# Designing a nanobody against the GOLD domain of endoplasmic reticulum vesicle protein 25

The target is the GOLD domain of endoplasmic reticulum vesicle protein 25 from Schizosaccharomyces pombe.

Target sequence: PFCLREYVGEKNLVIVNLKTTGNMGDGQTLSMMITDSSGNTHSSIQNVLGEKSVAFDVDASAMLDICFLNTLTPGAIESEHKKRSVKLEFTVGADADDYSSLQKANNLEPVEADIRR

Starting nanobody, numbered sequentially rather than by an antibody scheme: EVQLVESGGGLVKPGGSLRLSCAASGFPFRYLNMAWFRQAPGKEREFVSAILNDGSTYYADSVKGRFTISRDNAKNSLYLQMNSLRAEDTAVYYCARARSSNEPFGESDFRYWGQGTLVTVSS

Modelled complex:
Amino acid sequence: PFCLREYVGEKNLVIVNLKTTGNMGDGQTLSMMITDSSGNTHSSIQNVLGEKSVAFDVDASAMLDICFLNTLTPGAIESEHKKRSVKLEFTVGADADDYSSLQKANNLEPVEADIRR
Amino acid sequence: EVQLVESGGGLVKPGGSLRLSCAASGFPFRYLNMAWFRQAPGKEREFVSAILNDGSTYYADSVKGRFTISRDNAKNSLYLQMNSLRAEDTAVYYCARARSSNEPFGESDFRYWGQGTLVTVSS
Repeated sequence: PFCLREYVGEKNLVIVNLKTTGNMGDGQTLSMMITDSSGNTHSSIQNVLGEKSVAFDVDASAMLDICFLNTLTPGAIESEHKKRSVKLEFTVGADADDYSSLQKANNLEPVEADIRR
Repeated sequence: EVQLVESGGGLVKPGGSLRLSCAASGFPFRYLNMAWFRQAPGKEREFVSAILNDGSTYYADSVKGRFTISRDNAKNSLYLQMNSLRAEDTAVYYCARARSSNEPFGESDFRYWGQGTLVTVSS
């Protein structure tokens, strides 16, 4: 499991843009879960493939955990080539009611990682 | 400020058609799932249709085959094409923006709502 931790201030819209490698039927399932330190789940995707955008409102300040898990599908053969590469862009707006503020929000550096089984 | 403004409601005979529009502002429209709900007099607000940020669509069983939801991300607009209208479709129709990318379509999964537009289907 590979996790990123990001702080988000109160009353923000969070947007996570993902680009992943891999193909349907390649023996892998990449799941993603976004949770916070209070135990809330903000997003849970069981099979992230290709390009995906996830958005959610954050009301109170939170430390977010953005976690990925690469799992073999049933019957798939384990191999050194079983990995998924992920490019992640994390965008935070100051207030979901103010699109101009979201456009000016500090965008974090894109994160690239190989998520192995 | 998030604003959702519905239009296109009116009086129509059974079997007729209407197209509802919802103009959205104050958020990056293309990233958010959107939905239509409706509320008939004396009833609770109920799900009608949703369209996700990836373009996937969902419909309540009562409207499948008759209603078509769509969005235009360049115009920040959500639409509902309603065909073969019936008396039971009479309701105030609301545009709603989802709280998150999760797929449950209950009323509590939507954070922002428009003022509603009245659709009356009557002989």

All structures here are computer models, and every effect on binding is predicted from them rather than measured.

## CDR1 and the surface around target L13

What happens when L32→M puts a more flexible side chain in the binder's CDR1? The edit is predicted to be neutral, and the starting design remains the current lead. Methionine rests against target L13 and A55 as leucine does, suggesting that either suits this nonpolar patch.

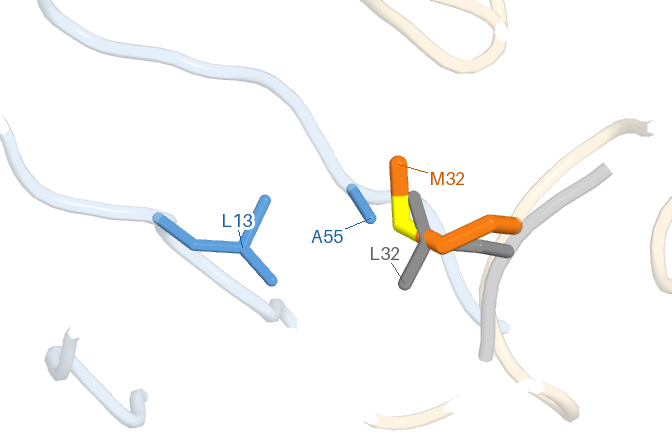
L32→M beside target L13 and A55, with the old side chain gray, the new one orange and target residues blue. Dashes in these pictures mark polar contacts in a single prediction; the text follows the consensus of the predictions, so the two can differ.

How does the loop respond to Y31→L with L32→I? Predicted binding is far weaker. Binder position 31 trades target S53 for A55, and position 32 loses target L13. The nanobody shifts, giving up hydrogen bonds to the backbone of target S53 and D57. Both new residues are hydrophobic, so shape probably matters as well.

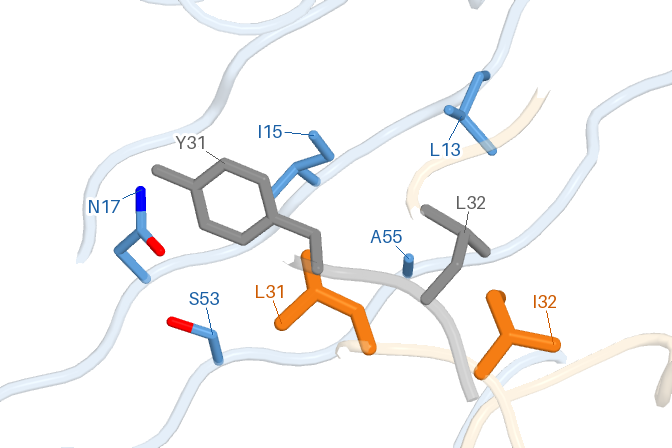
Y31→L and L32→I near target L13, I15, S53 and A55.

What about P28→I in CDR1 with R99→F in CDR3? The pair is predicted to be harmful. Binder I28 keeps target L13 and L102 but exchanges Y99 for A96. Binder F99 preserves the backbone hydrogen bond to target D57, while binder L32 and N53 lose contacts. Either edit could be responsible.

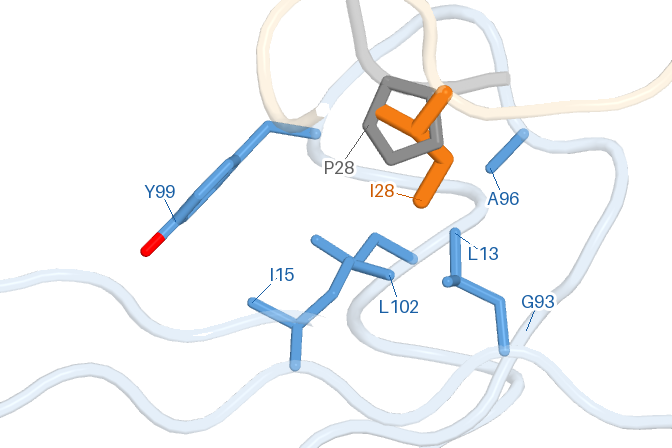
P28→I among target L13, A96, Y99 and L102.

Suppose F27→I and P28→F move the aromatic ring one place along? This design scores below the current lead. Binder I27 reaches target Y99 and L102, and F28 meets target L13, I15 and D95. However, the nanobody repositions and its R97 loses a salt bridge to target D57, which may outweigh those gains.

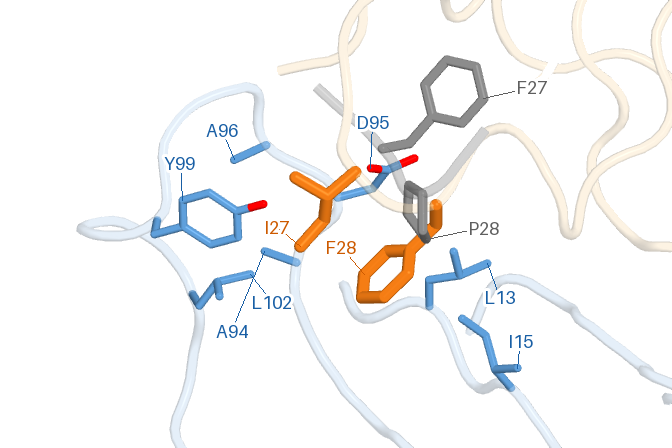
F27→I and P28→F near target L13, I15, D95, Y99 and L102.

## CDR3 along the target strand from K52 to D57

What do the conservative edits S101→T and R111→K do? Together they are predicted to improve binding, and both enter the current lead. Binder T101 keeps serine's contact with target V54 and its hydrogen bonds to the A55 backbone, and now also nestles against A55. Binder K111 retains the salt bridges to target D57 and D59. Threonine's extra methyl group is a plausible cause, though neither edit is tested alone.

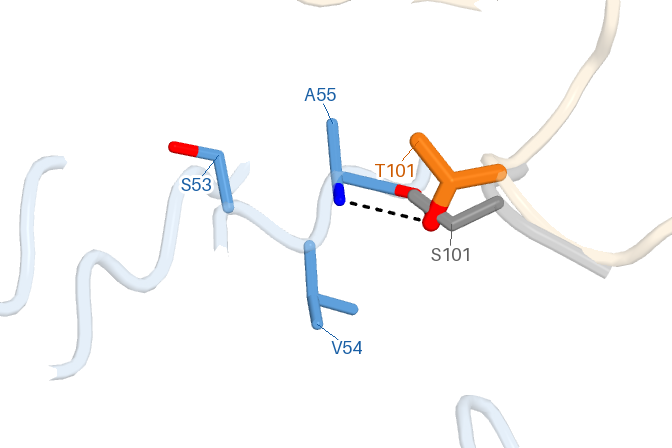
S101→T beside target S53, V54 and A55.

How does a much larger residue fare, with T101→W accompanied by R99→N? The pair is predicted to be harmless, but is not kept. In a shifted pose, binder W101 lies against target I45 and K52 through V54, and its backbone bonds to target H42, S43 and S44 instead of A55. Binder position 99 loses a salt bridge to target D59. Gains and losses seem to cancel.

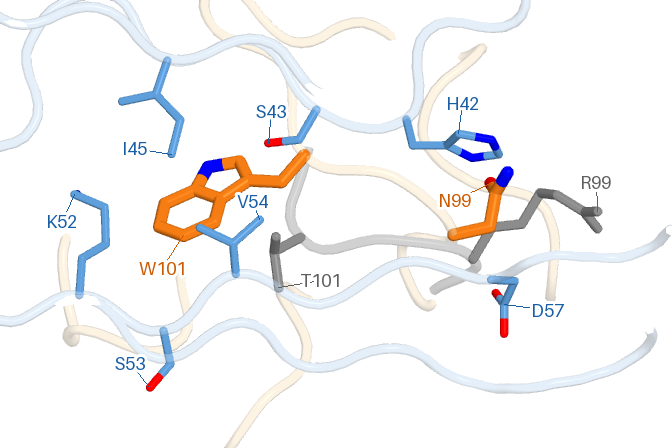
T101→W and R99→N near target H42, I45, K52, V54 and D57.

## Binder positions 31 and 32, and the target around H42

What if Y31→N removes a ring from CDR1? Predicted binding is about the same, so the current lead stands. Asparagine still touches target I15 but no longer reaches S53, which suggests that this tyrosine contact contributes little.

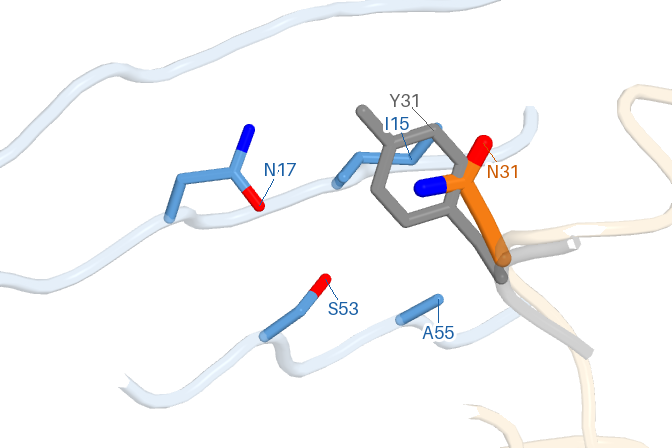
Y31→N near target I15, N17, S53 and A55.

What comes of adding rings through G26→H and L32→Y? The combination is predicted to be highly deleterious. The nanobody cannot be placed reliably on the target, so contacts offer no explanation. Tyrosine might crowd target L13 and A55, or the binder loop might need glycine's flexibility.

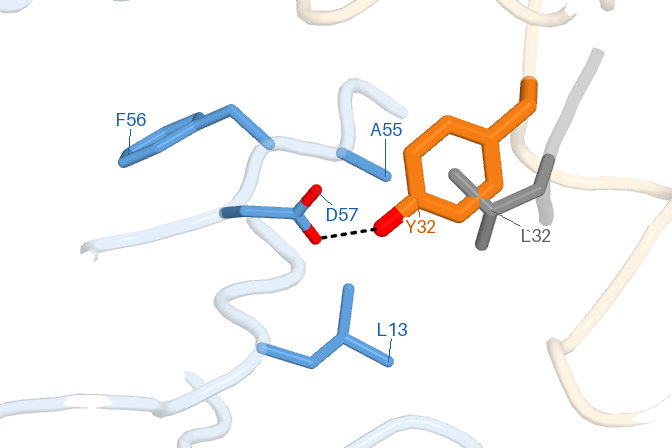
L32→Y with target L13, A55, F56 and D57.

And L32→W, paired with S100→A in CDR3? This design scores far below the current lead. Tryptophan keeps target L13 and A55 and adds F56, which binder position 100 now only grazes. The backbone hydrogen bond from binder R99 to target D57 disappears, perhaps because the large ring displaces CDR3.

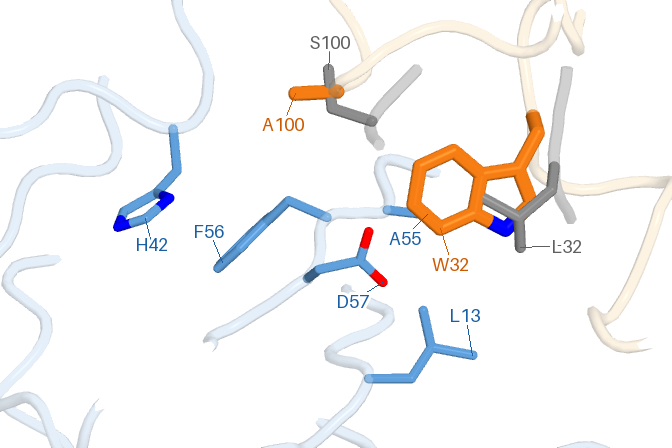
L32→W and S100→A near target L13, H42, A55 and F56.

Where does L32→F with N102→M land? It is predicted to impair binding. Binder F32 keeps leucine's partners, while M102 replaces a hydrogen bond to the target H42 backbone with packing along T41, H42 and S43. Meanwhile, binder R99 and T101 give up hydrogen bonding of their own, fully at target D57 and partly at A55.

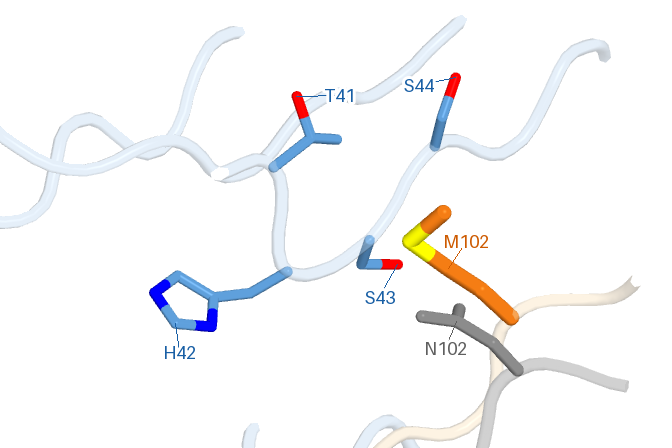
N102→M beside target T41, H42, S43 and S44.

What if N102→M comes with L32→M instead? Predicted binding is stronger, and both methionines join the current lead. Binder M32 holds target L13 and A55, and M102 again lies along target T41 to S43, this time with no losses elsewhere. Since L32→M alone was neutral earlier, M102 probably supplies the gain. The previous design differs only at position 32, so methionine is favored over phenylalanine there.

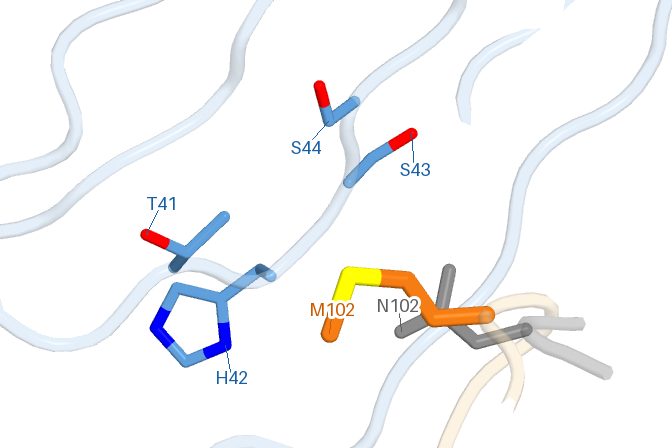
N102→M with target T41 through S44.

## The flanks of CDR3 and neighboring CDR1 residues

Does it matter if the binder takes A98→G and S108→E? The edits are predicted to be neutral and are left behind. Position 98 only skims target D57 either way, and position 108 makes no lasting contact. Binder P28 slips off target L102 at no apparent cost.

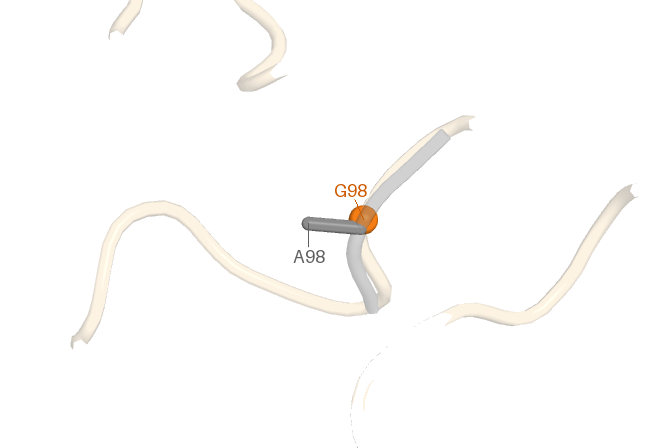
A98→G, with no target residue near enough to draw.

How about a charge reversal, R30→E, alongside M102→L? Predicted binding is weaker. Binder E30 gains a hydrogen bond to target Y99, but L102 covers only target H42 and S43, missing T41. Leucine's shorter reach may be the cause, although the charge change cannot be excluded.

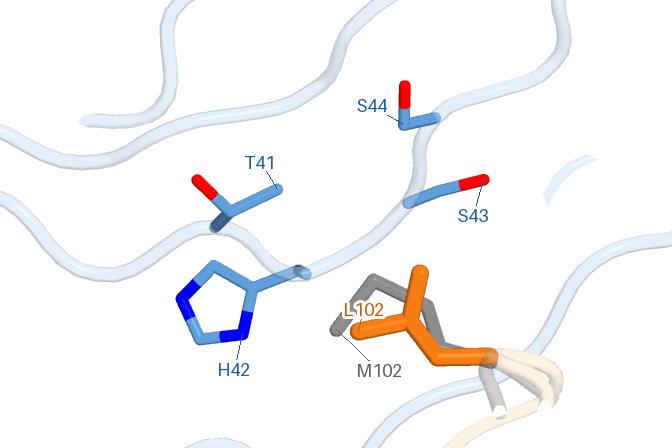
M102→L beside target T41, H42, S43 and S44.

What follows from A98→V with K111→N? This design is predicted to bind more weakly than the current lead. Binder N111 offers a hydrogen bond to target D57 in place of salt bridges to D57 and D59. Binder V98 still hardly meets the target, yet R99, T101 and M102 all lose contacts. Either the lost charge or the added bulk could explain this.

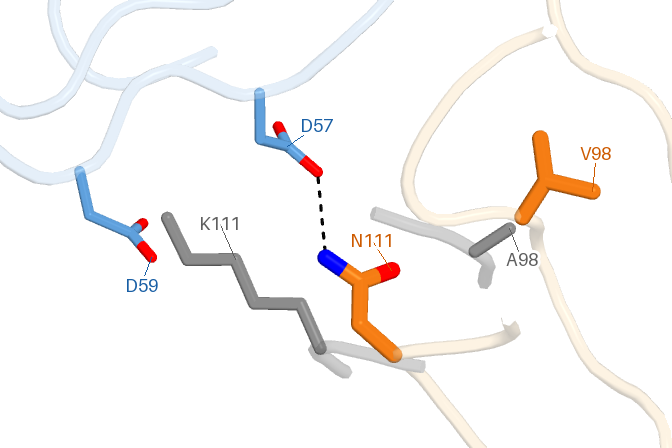
K111→N and A98→V near target D57 and D59.

What if K111→G removes that side chain altogether, together with F27→Y? The pair is predicted to be harmless, and the current lead is unchanged. Binder Y27 stays at the fringe, while the salt bridges from binder K111 and R99 vanish. They therefore seem dispensable, which casts suspicion on A98→V in the previous design.

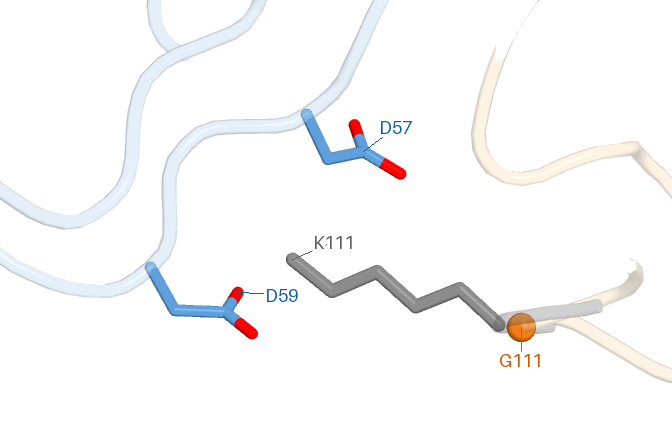
K111→G near target D57 and D59.

What does P104→E do on its own? It is predicted to be slightly helpful and becomes part of the current lead. Neither residue touches the target consistently, so contacts do not explain the small gain. Altered loop flexibility or charge might.

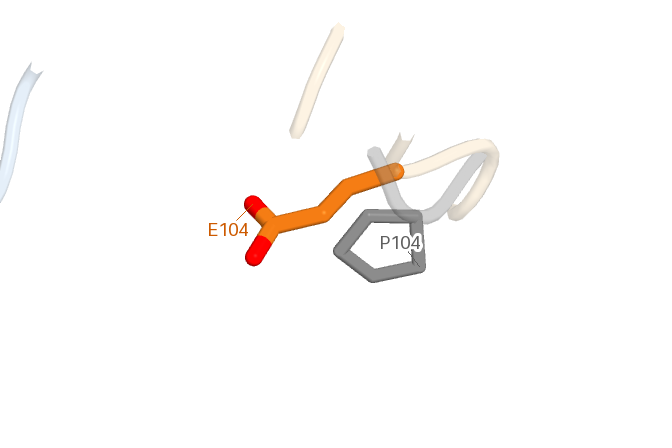
P104→E, with no target residue close enough to show.

And A98→K, which adds a positive charge near target D57? The edit is predicted to be deleterious. Lysine forms no salt bridge there. Binder S100 leaves target F56, and binder T101 trades its hydrogen bonds with target A55 for backbone pairing with H42. Taken with the glycine and valine designs, this suggests that CDR3 sits best when position 98 is small.

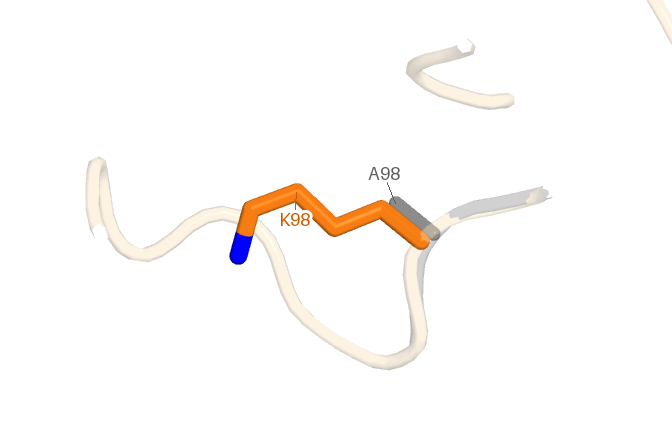
A98→K, shown without target residues because none is close enough.

What is the effect of G26→H with R97→N? Predicted binding is much weaker, and no dependable bound arrangement emerges. Asparagine cannot reproduce the salt bridge from binder R97 to target D57. However, both designs containing H26 lack a reliable pose, so the lost charge cannot take the blame alone.

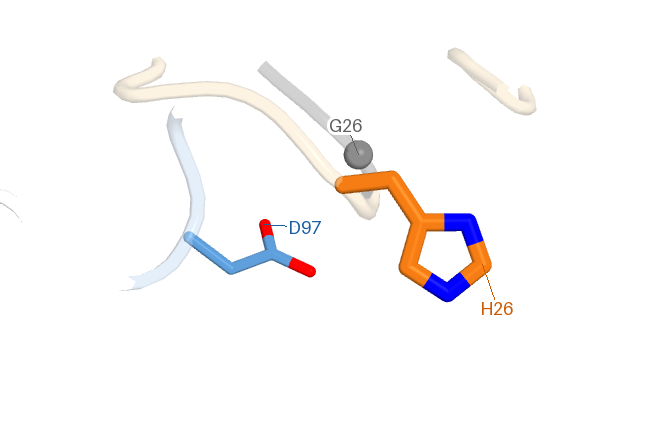
G26→H near target D97, with the old binder overlaid on the new pose.

## CDR1 and CDR2 beside target S53

How do Y31→F and N53→S in the binder fare? They are predicted to be neutral and are not adopted. Binder F31 keeps target I15 and S53 and adds Y99, which binder R30 also engages. This may offset the losses in CDR2, where position 53 no longer bonds to the target S53 backbone and D54 loses its salt bridge to target K52.

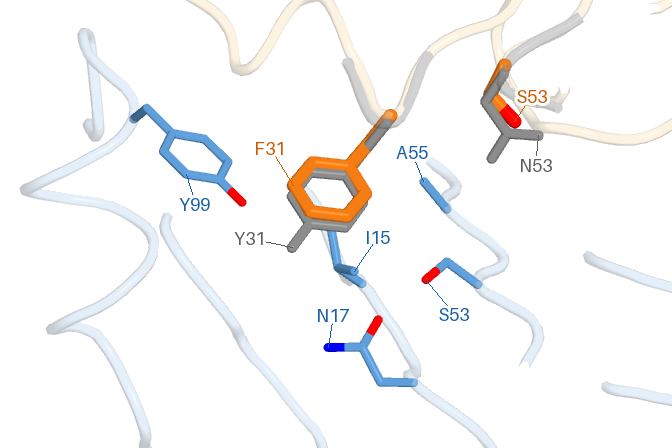
Y31→F and N53→S near target I15, S53 and Y99.

## The whole interface

The best design carries L32→M, S101→T, N102→M, P104→E and R111→K. It scores far above the starting nanobody, and its interface is modelled with confidence.

Final sequence: EVQLVESGGGLVKPGGSLRLSCAASGFPFRYMNMAWFRQAPGKEREFVSAILNDGSTYYADSVKGRFTISRDNAKNSLYLQMNSLRAEDTAVYYCARARSTMEEFGESDFKYWGQGTLVTVSS

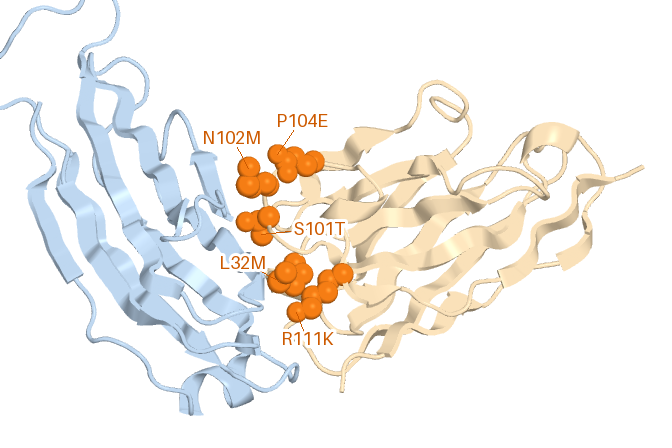
The final complex, with the target pale blue, the binder pale orange and side chains that differ from the start as orange spheres.

The predictions favor a CDR3 that runs along the target strand, with binder positions 99 and 101 making backbone hydrogen bonds to target D57 and A55. Threonine suits binder position 101, though tryptophan is tolerated in another pose. At 102, a long, flexible methionine covers target T41 to S43. Binder R97 pairs with target D57 and seems worth keeping, although its role is never isolated, whereas the charge at binder 111 appears optional.

In CDR1, the predictions favor leucine or methionine at 32, against target L13 and A55, while binder position 31 accepts tyrosine, phenylalanine or asparagine. They argue against aromatic residues at binder 32 and against enlarging A98. Replacing binder G26 or P28 also looks risky, though that evidence comes only from paired edits.